# Reading a strand-rich surface: a minibinder for a peptidase A2 domain

How does a small protein hold on to a surface built mostly of β-strands? Backbone groups need hydrogen-bond partners, nonpolar side chains need cover, and polar ones must be repaid for any water they lose. That is the problem posed by our target, a peptidase A2 domain-containing protein from Bacteria candidate phyla.

Target sequence: MKLLFPYESEKSHIFGTVKRPIVNVSFWSKKRKRWFNYMMIVDTGADYTLLPYSASEDLDVVLEKEAKEFRTFGIGGSETVYLIQNFKIKIGKIDLAIPVGFLSRDDIPPLLGRQECLNKFNLLFSNFVTSFDSVINQATKRKK

Starting binder, 64 residues: MIRPSGYADDDGTIYVFIYVEDEDGKNVSYEEEFTIEFDDDDESVIENIEKAEEIAKEKLKKLQ

Predicted complex (target, then binder):
Amino acid sequence: MKLLFPYESEKSHIFGTVKRPIVNVSFWSKKRKRWFNYMMIVDTGADYTLLPYSASEDLDVVLEKEAKEFRTFGIGGSETVYLIQNFKIKIGKIDLAIPVGFLSRDDIPPLLGRQECLNKFNLLFSNFVTSFDSVINQATKRKK
Amino acid sequence: MIRPSGYADDDGTIYVFIYVEDEDGKNVSYEEEFTIEFDDDDESVIENIEKAEEIAKEKLKKLQ
């Protein structure tokens, strides 16, 4: 199965307008029994998917009870990440269960990362389109 | 507020995701499906997605 997502245009102080590989991803809230959608930057440099803190409130996730807390170190110093394994998501028509890290701040964009997620696809970034091609499922999906 | 975001699969189906307010004034996310014929060219895919986004926007304005 192959999904095609156009880049999203964003304002840039330096370049005027840039186009970024951004995709719509659905996250299942068990407690609210509905999907919540985020426009997420496809970030091949992220080991796992990261959401801002407010997403935990949207999804009604009690981080202190449901998540494992880790300290992580990056360019901006150390941060606390609340990690939940096997979080139910959809990328278009593709269902996945992925690790999701919630940061304790809201000034970051949602980042779609590699673990159990991007690593399951052949990704192509071309002509302002992001292509998600499910290599694992290609052998089982014949002709429509 | 209405924010369309479309994508396509390789079966020729185009999906559009749109944010709207619900009856409680909260943002509601939904996905609307359109079938539009397109070539396997990436440029044609973008044009078809843009057409589908416009159609979805117009449909939502007519609902309320």
């Amino acid at each position: 199965m192959k999904l095609l997502f156009p880049y999203e245009s964003e304002k840039s102080h330096i370049f005027g307008t840039v186009k970024r590989p951004i995709v719509n991803v659905s996250f299942w809230s068990k407690k609210r029994k509905r999907w919540f959608n985020y426009m997420m930057i496809v970030d091949t440099g992220a080991d796992y998917t990261l959401l801002p803190y407010s997403a935990s409130e949207d999804l009604d996730v009690v981080l202190e009870k449901e998540a494992k807390e880790f300290r992580t170190f990056g360019i901006g110093g150390s941060e606390t990440v609340y990690l939940i394994q096997n979080f139910k998501i959809k990328i278009g028509k593709i269902d996945l269960a992925i690790p999701v890290g919630f940061l304790s701040r809201d000034d970051i964009p949602p980042l779609l990362g590699r673990q159990e997620c991007l690593n399951k696809f052949n990704l192509l970034f071309s002509n302002f389109v992001t292509s998600f091609d499910s290599v694992i499922n290609q052998a089982t999906k014949r002709k429509k | 507020m209405i924010r369309p975001s479309g994508y396509a699969d390789d079966d020729g189906t185009i999906y559009v995701f749109i944010y709207v307010e619900d009856e409680d004034g909260k943002n509601v996310s939904y996905e609307e499906e359109f079938t539009i014929e397109f070539d396997d060219d990436d440029e044609s895919v973008i044009e078809n997605i843009e057409k589908a986004e416009e159609i979805a926007k117009e449909k939502l304005k007519k609902l309320q």

Every structure and outcome here is computed, and none is measured. All mutations are in the binder, and each mutant is compared with the incumbent, the best design so far.

## The first loop and neighbouring strands

How would binding shift with D10Y? Prediction: it would likely weaken. This loop position keeps its backbone hydrogen bond and packing with the target's K2, so the contacts leave the loss unexplained. A small acid may simply suit the turn better than a ring.

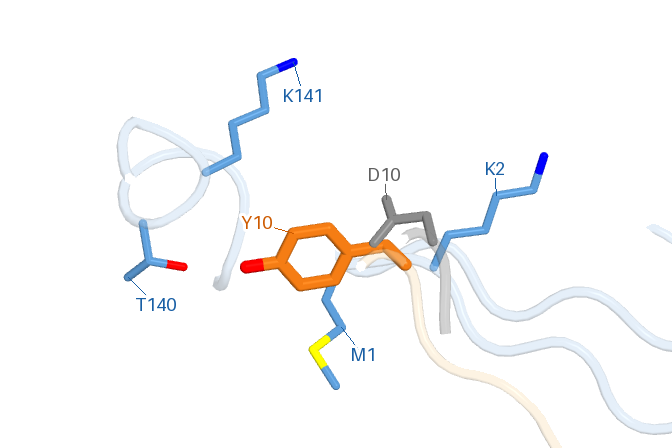
D10Y near the target's M1 and K2, with the old side chain gray, the new one orange and target residues blue. The close-ups each come from a single predicted structure, whose polar contacts are dashed; only those that persist from model to model count as bonds in the text.

True or false: A8L+Y19L+S29K would favor binding. Prediction: false; it would disfavor it. In strand 1, A8 pairs with the backbone of the target's L4. In strand 2, Y19 rests on the target's N37, which S29 grazes from strand 3. The mutant cannot be placed reliably, so we cannot single out a cause.

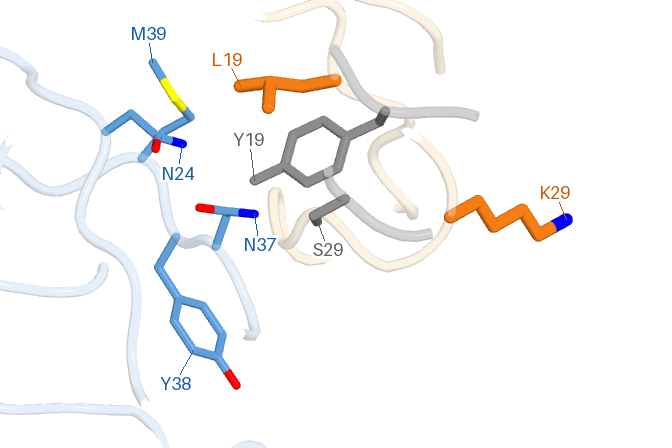
Y19L and S29K beside the target's N24, N37, Y38 and M39.

Does Y15S improve the fit? Prediction: yes, binding improves. In strand 2, Y15 packs against and hydrogen-bonds to the target's K93, whereas serine makes no lasting contact. The binder's D11 now forms a salt bridge with that lysine, and its R3 bonds to the backbone of the target's S9. Removing the ring may free the lysine for a charged partner. Y15S becomes the incumbent.

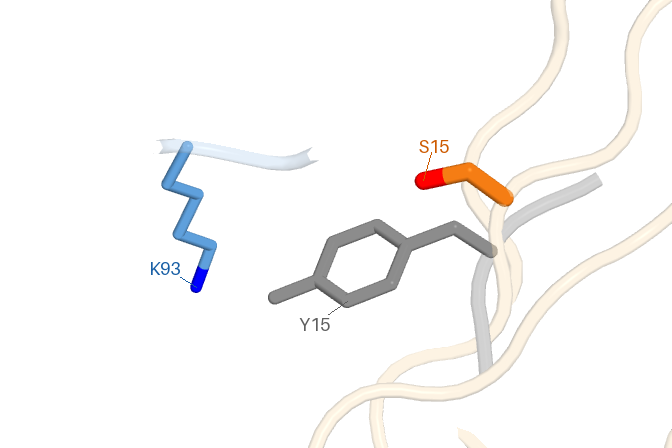
Y15S beside the target's K93.

## The helix and the face of the sheet

Is binding preserved in I49Y? Prediction: no, it is greatly reduced. Both residues reach from the helix to the target's P6, but in the mutant the binder's Y19 no longer packs against the target's N24 and Y38. The larger ring plausibly nudges the binder out of position.

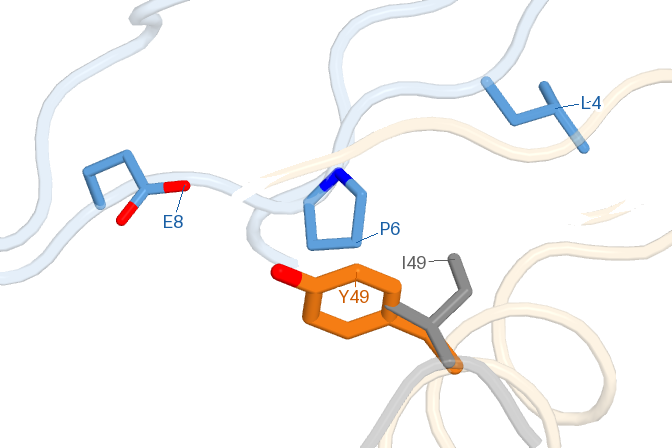
I49Y among the target's L4, P6 and E8.

Assume R3H+S5T+Y19M were introduced. Would binding drop? Prediction: yes. In strand 1, histidine loses R3's salt bridges to the target's E8 and E10, while threonine keeps S5's hydrogen bond to the target's N24 but not to E8. Methionine lacks the hydroxyl that Y19 offers to that same asparagine. Any of these polar losses could contribute.

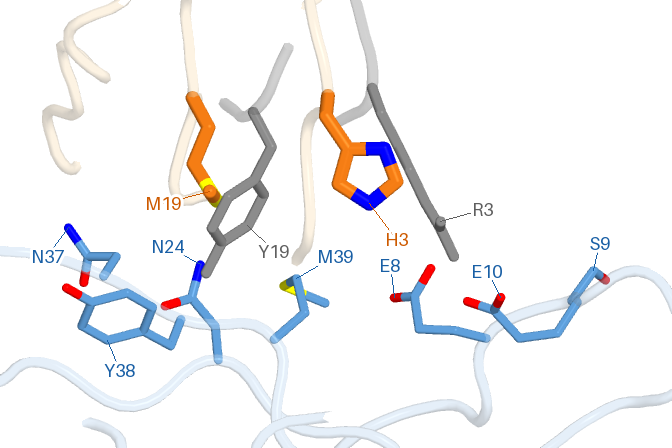
Y19M and R3H with the target's E8, E10, N24, N37 and M39.

Is binding worse or better with Y7F+D11T+I46F? Prediction: worse. F7 keeps tyrosine's strand 1 packing on the target's L3, F5 and G92, but T11 gives up the loop's salt bridge to the target's K93. On the helix, F46 holds the target's P6 while trading V129 for K19 and F128. Lost charge pairing and added bulk are both suspects.

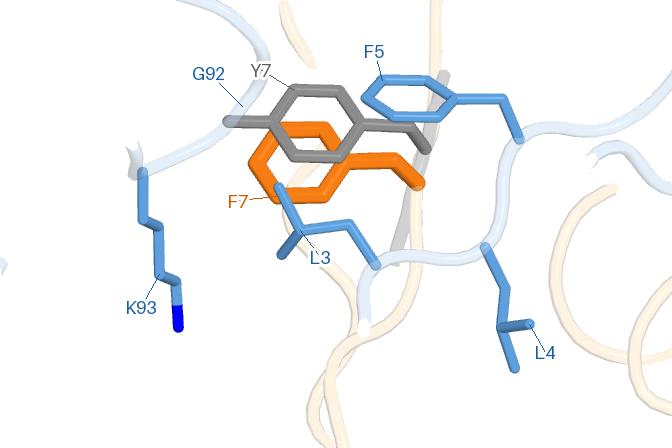
Y7F with the target's L3, F5, G92 and K93.

How would binding shift with Y19F+Y30E+K59L? Prediction: it would likely weaken. F19 still covers the target's N37 and M39 but loses its N24 and Y38. E30, in strand 3, only skims the target's R34, and helix position 59 has no regular contact either way. The missing hydroxyl at 19 may matter, though this mutant cannot isolate it.

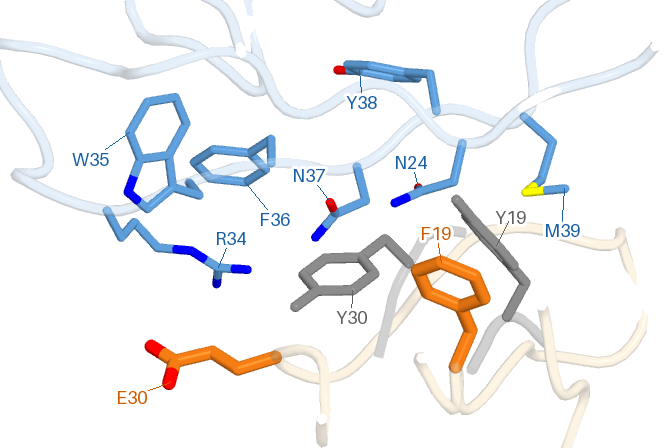
Y19F and Y30E with the target's N24, R34, F36, N37 and M39.

True or false: D11P would favor binding. Prediction: false; it would disfavor it. The salt bridge to the target's K93 disappears, and the binder's D10 loses a hydrogen bond to the backbone of the target's K2. Proline removes a charge and restricts the loop, and either could be costly.

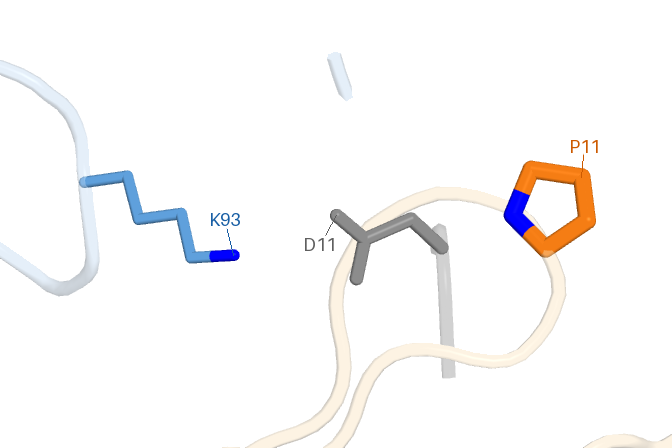
D11P beside the target's K93.

Does G6L+F17L+Y30H improve complementarity? Prediction: no, binding worsens sharply. In strand 2, F17 lies against the target's N24 and N37, which leucine hardly reaches. L6 adds bulk to strand 1 for only glancing contacts, and H30, like the tyrosine, has no stable partner. Poorer packing at 17 and crowding at 6 are both possible.

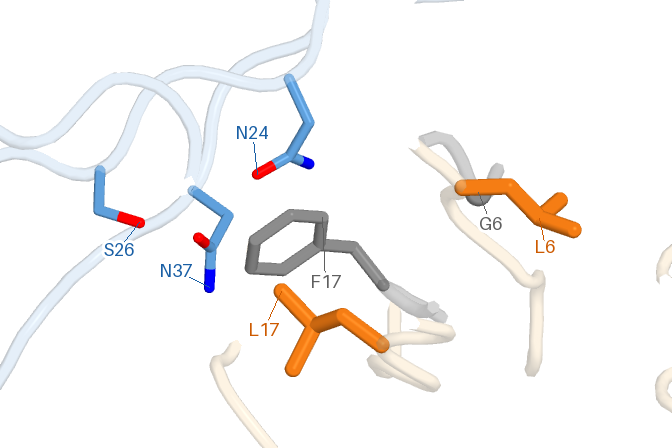
F17L and G6L with the target's N24, S26 and N37.

Is binding preserved in Y19V? Prediction: no, it is reduced. Here position 19 changes alone. Tyrosine hydrogen-bonds to the target's N24 and spreads over N37, Y38 and M39, while valine merely brushes the asparagines. The binder's S5 also loses its hydrogen bonds to the target. Tyrosine's reach and polar tip seem to help seat this region.

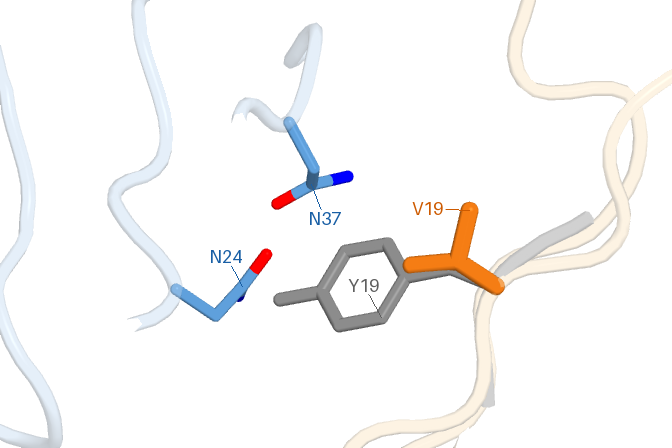
Y19V near the target's N24 and N37, with the old binder laid onto the new pose.

## The helix end and the first strand

Assume L60A were introduced. Would binding drop? Prediction: no, it would rise. Neither residue at this late helix position keeps contact with the target. Yet the binder's S29 gains a hydrogen bond to the target's N37, and its E31 a salt bridge to the target's K90. The effect is presumably indirect, perhaps through how the helix settles against the sheet. L60A joins Y15S in the incumbent.

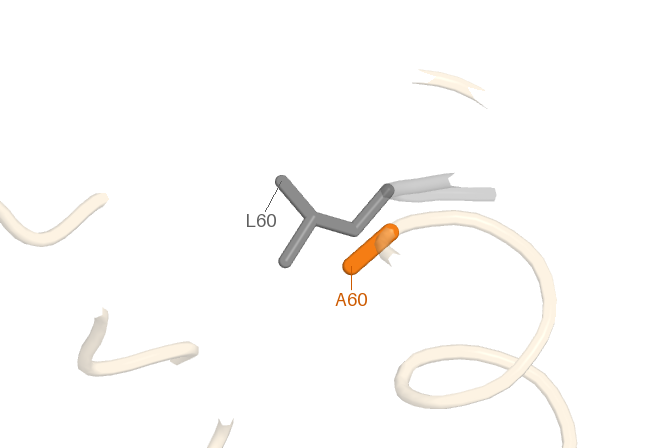
L60A, with no target residue close enough to be drawn.

Is binding worse or better with Y7M+D9Y+I49L? Prediction: much worse. These mutations replace the ring lying on the target's L3, F5 and G92, a strand 1 acid paired with its K93, and the helix contact with its P6. No dependable binding arrangement emerges, so their shares of the loss stay unknown.

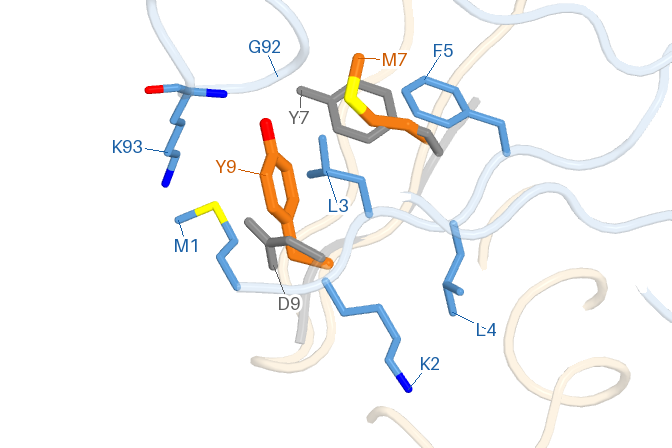
D9Y and Y7M with the target's L3, F5, G92 and K93.

How would binding shift with R3M+E31I+E33D? Prediction: it would probably stay about level. M3 still packs on the target's M39 but gives up the salt bridges to E8 and E10. In strand 3, I31 drops the bridge to the target's K90, and D33 loses a faint touch on K93. Such exposed charge pairs may add little, since water competes for them. The incumbent stays.

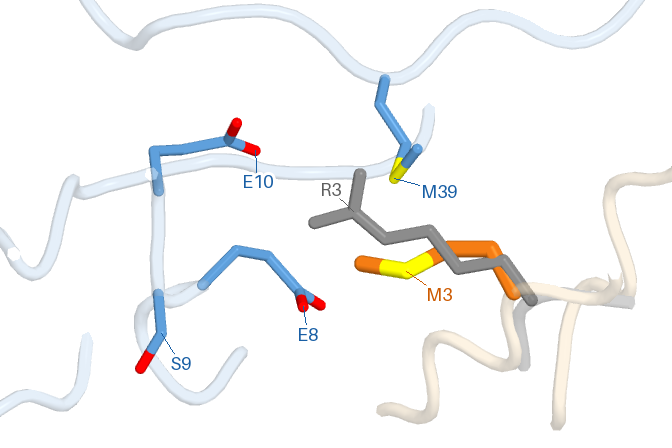
R3M with the target's E8, E10 and M39.

True or false: R3W+D10L+Y19H would favor binding. Prediction: false; it would strongly disfavor it. W3 exchanges the salt bridges for a hydrogen bond to the target's E8, and L10 keeps the backbone pairing with its K2. H19 bonds to the target's N24 and N37 but leaves Y38. So much survives that the contacts hardly explain the size of the loss.

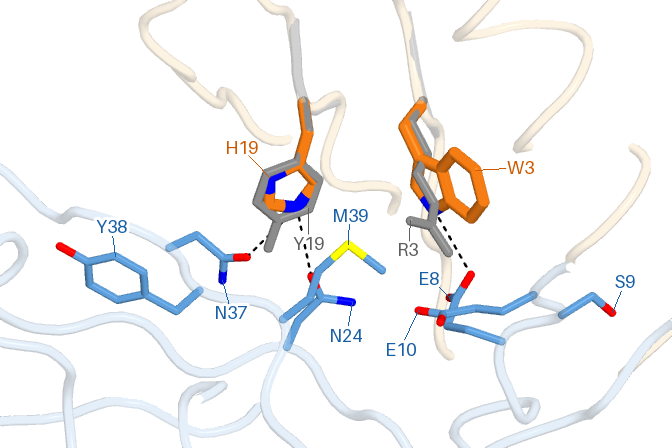
Y19H and R3W with the target's E8, E10, N24, N37, Y38 and M39.

Does R3N+A8T+I46L improve the fit? Prediction: no, binding worsens greatly. T8 keeps the backbone bond to the target's L4 and adds packing, while L46 retains isoleucine's partners, the target's P6 and V129. N3 loses both the salt bridges and the contact with the target's M39. Methionine kept the latter, so length at position 3 may count, though the other mutations could be responsible.

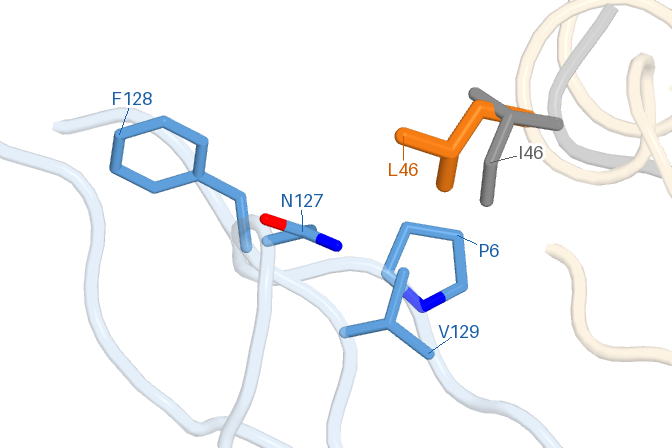
I46L with the target's P6, N127, F128 and V129.

## Side-chain contacts across the sheet and loops

Is binding preserved in A8L+N27I+I49V? Prediction: preserved and improved. L8 adds side-chain packing to the backbone bond with the target's L4. In a loop, I27 reaches the target's M39, where asparagine had no settled contact, and the smaller V49 still meets its P6. The binder's Y30 also gains the target's F36.

Broader nonpolar contact is a reasonable explanation, but the credit belongs to the set: A8L also appeared in a mutant that fared worse. All three mutations enter the incumbent.

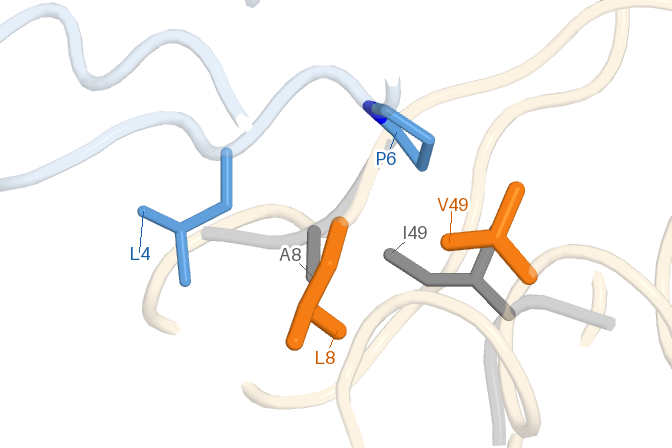
A8L and I49V with the target's L4 and P6.

Assume Y30E were introduced. Would binding drop? Prediction: yes, steeply. In this incumbent, Y30 packs against the target's F36 and N37; with glutamate, no trustworthy complex is found. A carboxylate is probably a poor replacement for a ring beside phenylalanine, and it may also unsettle the binder's own sheet.

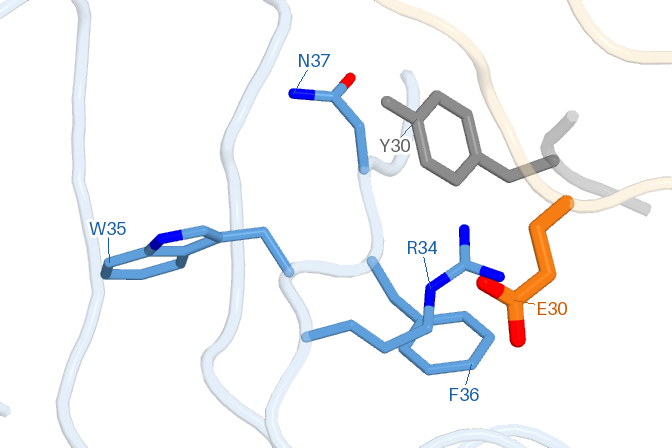
Y30E near the target's F36 and N37, with the mutant laid onto the earlier design's pose.

Is binding worse or better with D10E? Prediction: worse. Glutamate packs on the target's K2 but loses aspartate's backbone bond to it and the contact with the target's M1. Charge is unchanged, so this result, like D10Y, suggests that the loop prefers aspartate's short side chain.

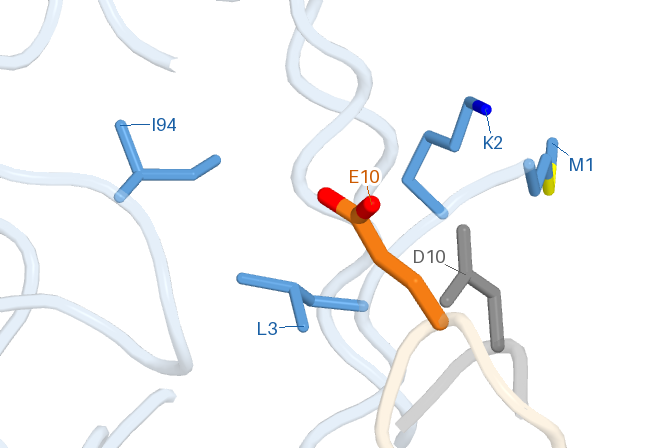
D10E with the target's M1, K2 and L3.

How would binding shift with F17Y? Prediction: it would likely weaken. The ring still lies on the target's N24 and N37, but the binder's Y19 loses its hydrogen bond to that N37, and its Y30 leaves the target's F36. The extra hydroxyl appears to disturb its neighbours without finding a target partner.

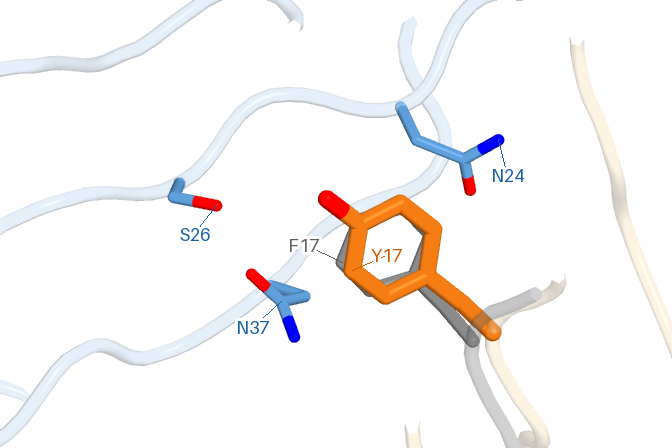
F17Y with the target's N24, S26 and N37.

## What this target wants

The best design carries A8L+Y15S+N27I+I49V+L60A. It is predicted to bind far better than the start, with a confidently modelled interface.

Final binder: MIRPSGYLDDDGTISVFIYVEDEDGKIVSYEEEFTIEFDDDDESVIENVEKAEEIAKEKAKKLQ

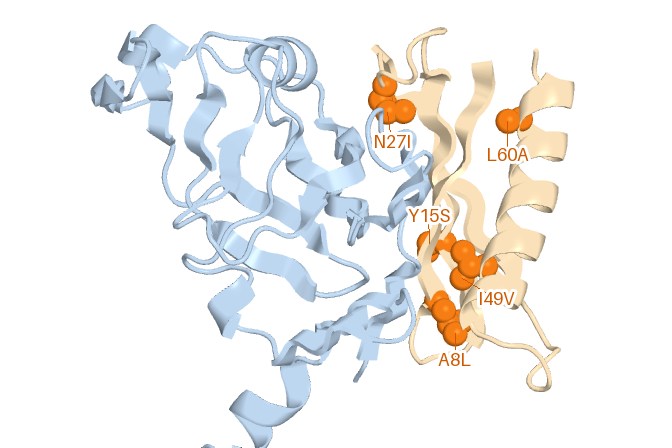
The whole final complex, target pale blue and binder pale orange, with side chains that differ from the start as orange spheres.

The predictions favor a binder that pairs its backbone with the target's K2 and L4, through positions 10 and 8, and covers the nearby nonpolar surface. Y7 lies on the target's L3 and F5, while L8, V45, I46 and V49 gather around its L4, P6 and V129. I27 reaches the target's M39.

Around the target's N24, F36 and N37, they favor particular rings: phenylalanine at 17 and tyrosine at 19 and 30, with S5 supplying further hydrogen bonds. They also favor aspartate at 10 for the loop, aspartate at 11 for the target's K93, and small residues at 15 and 60. Position 3 appears to tolerate losing its charge when a long, flexible side chain remains.

The changes to avoid, by these predictions, are a bulky ring at 49, an acid at 30, a short side chain at 19, an added hydroxyl at 17, proline at 11 and longer residues at 10.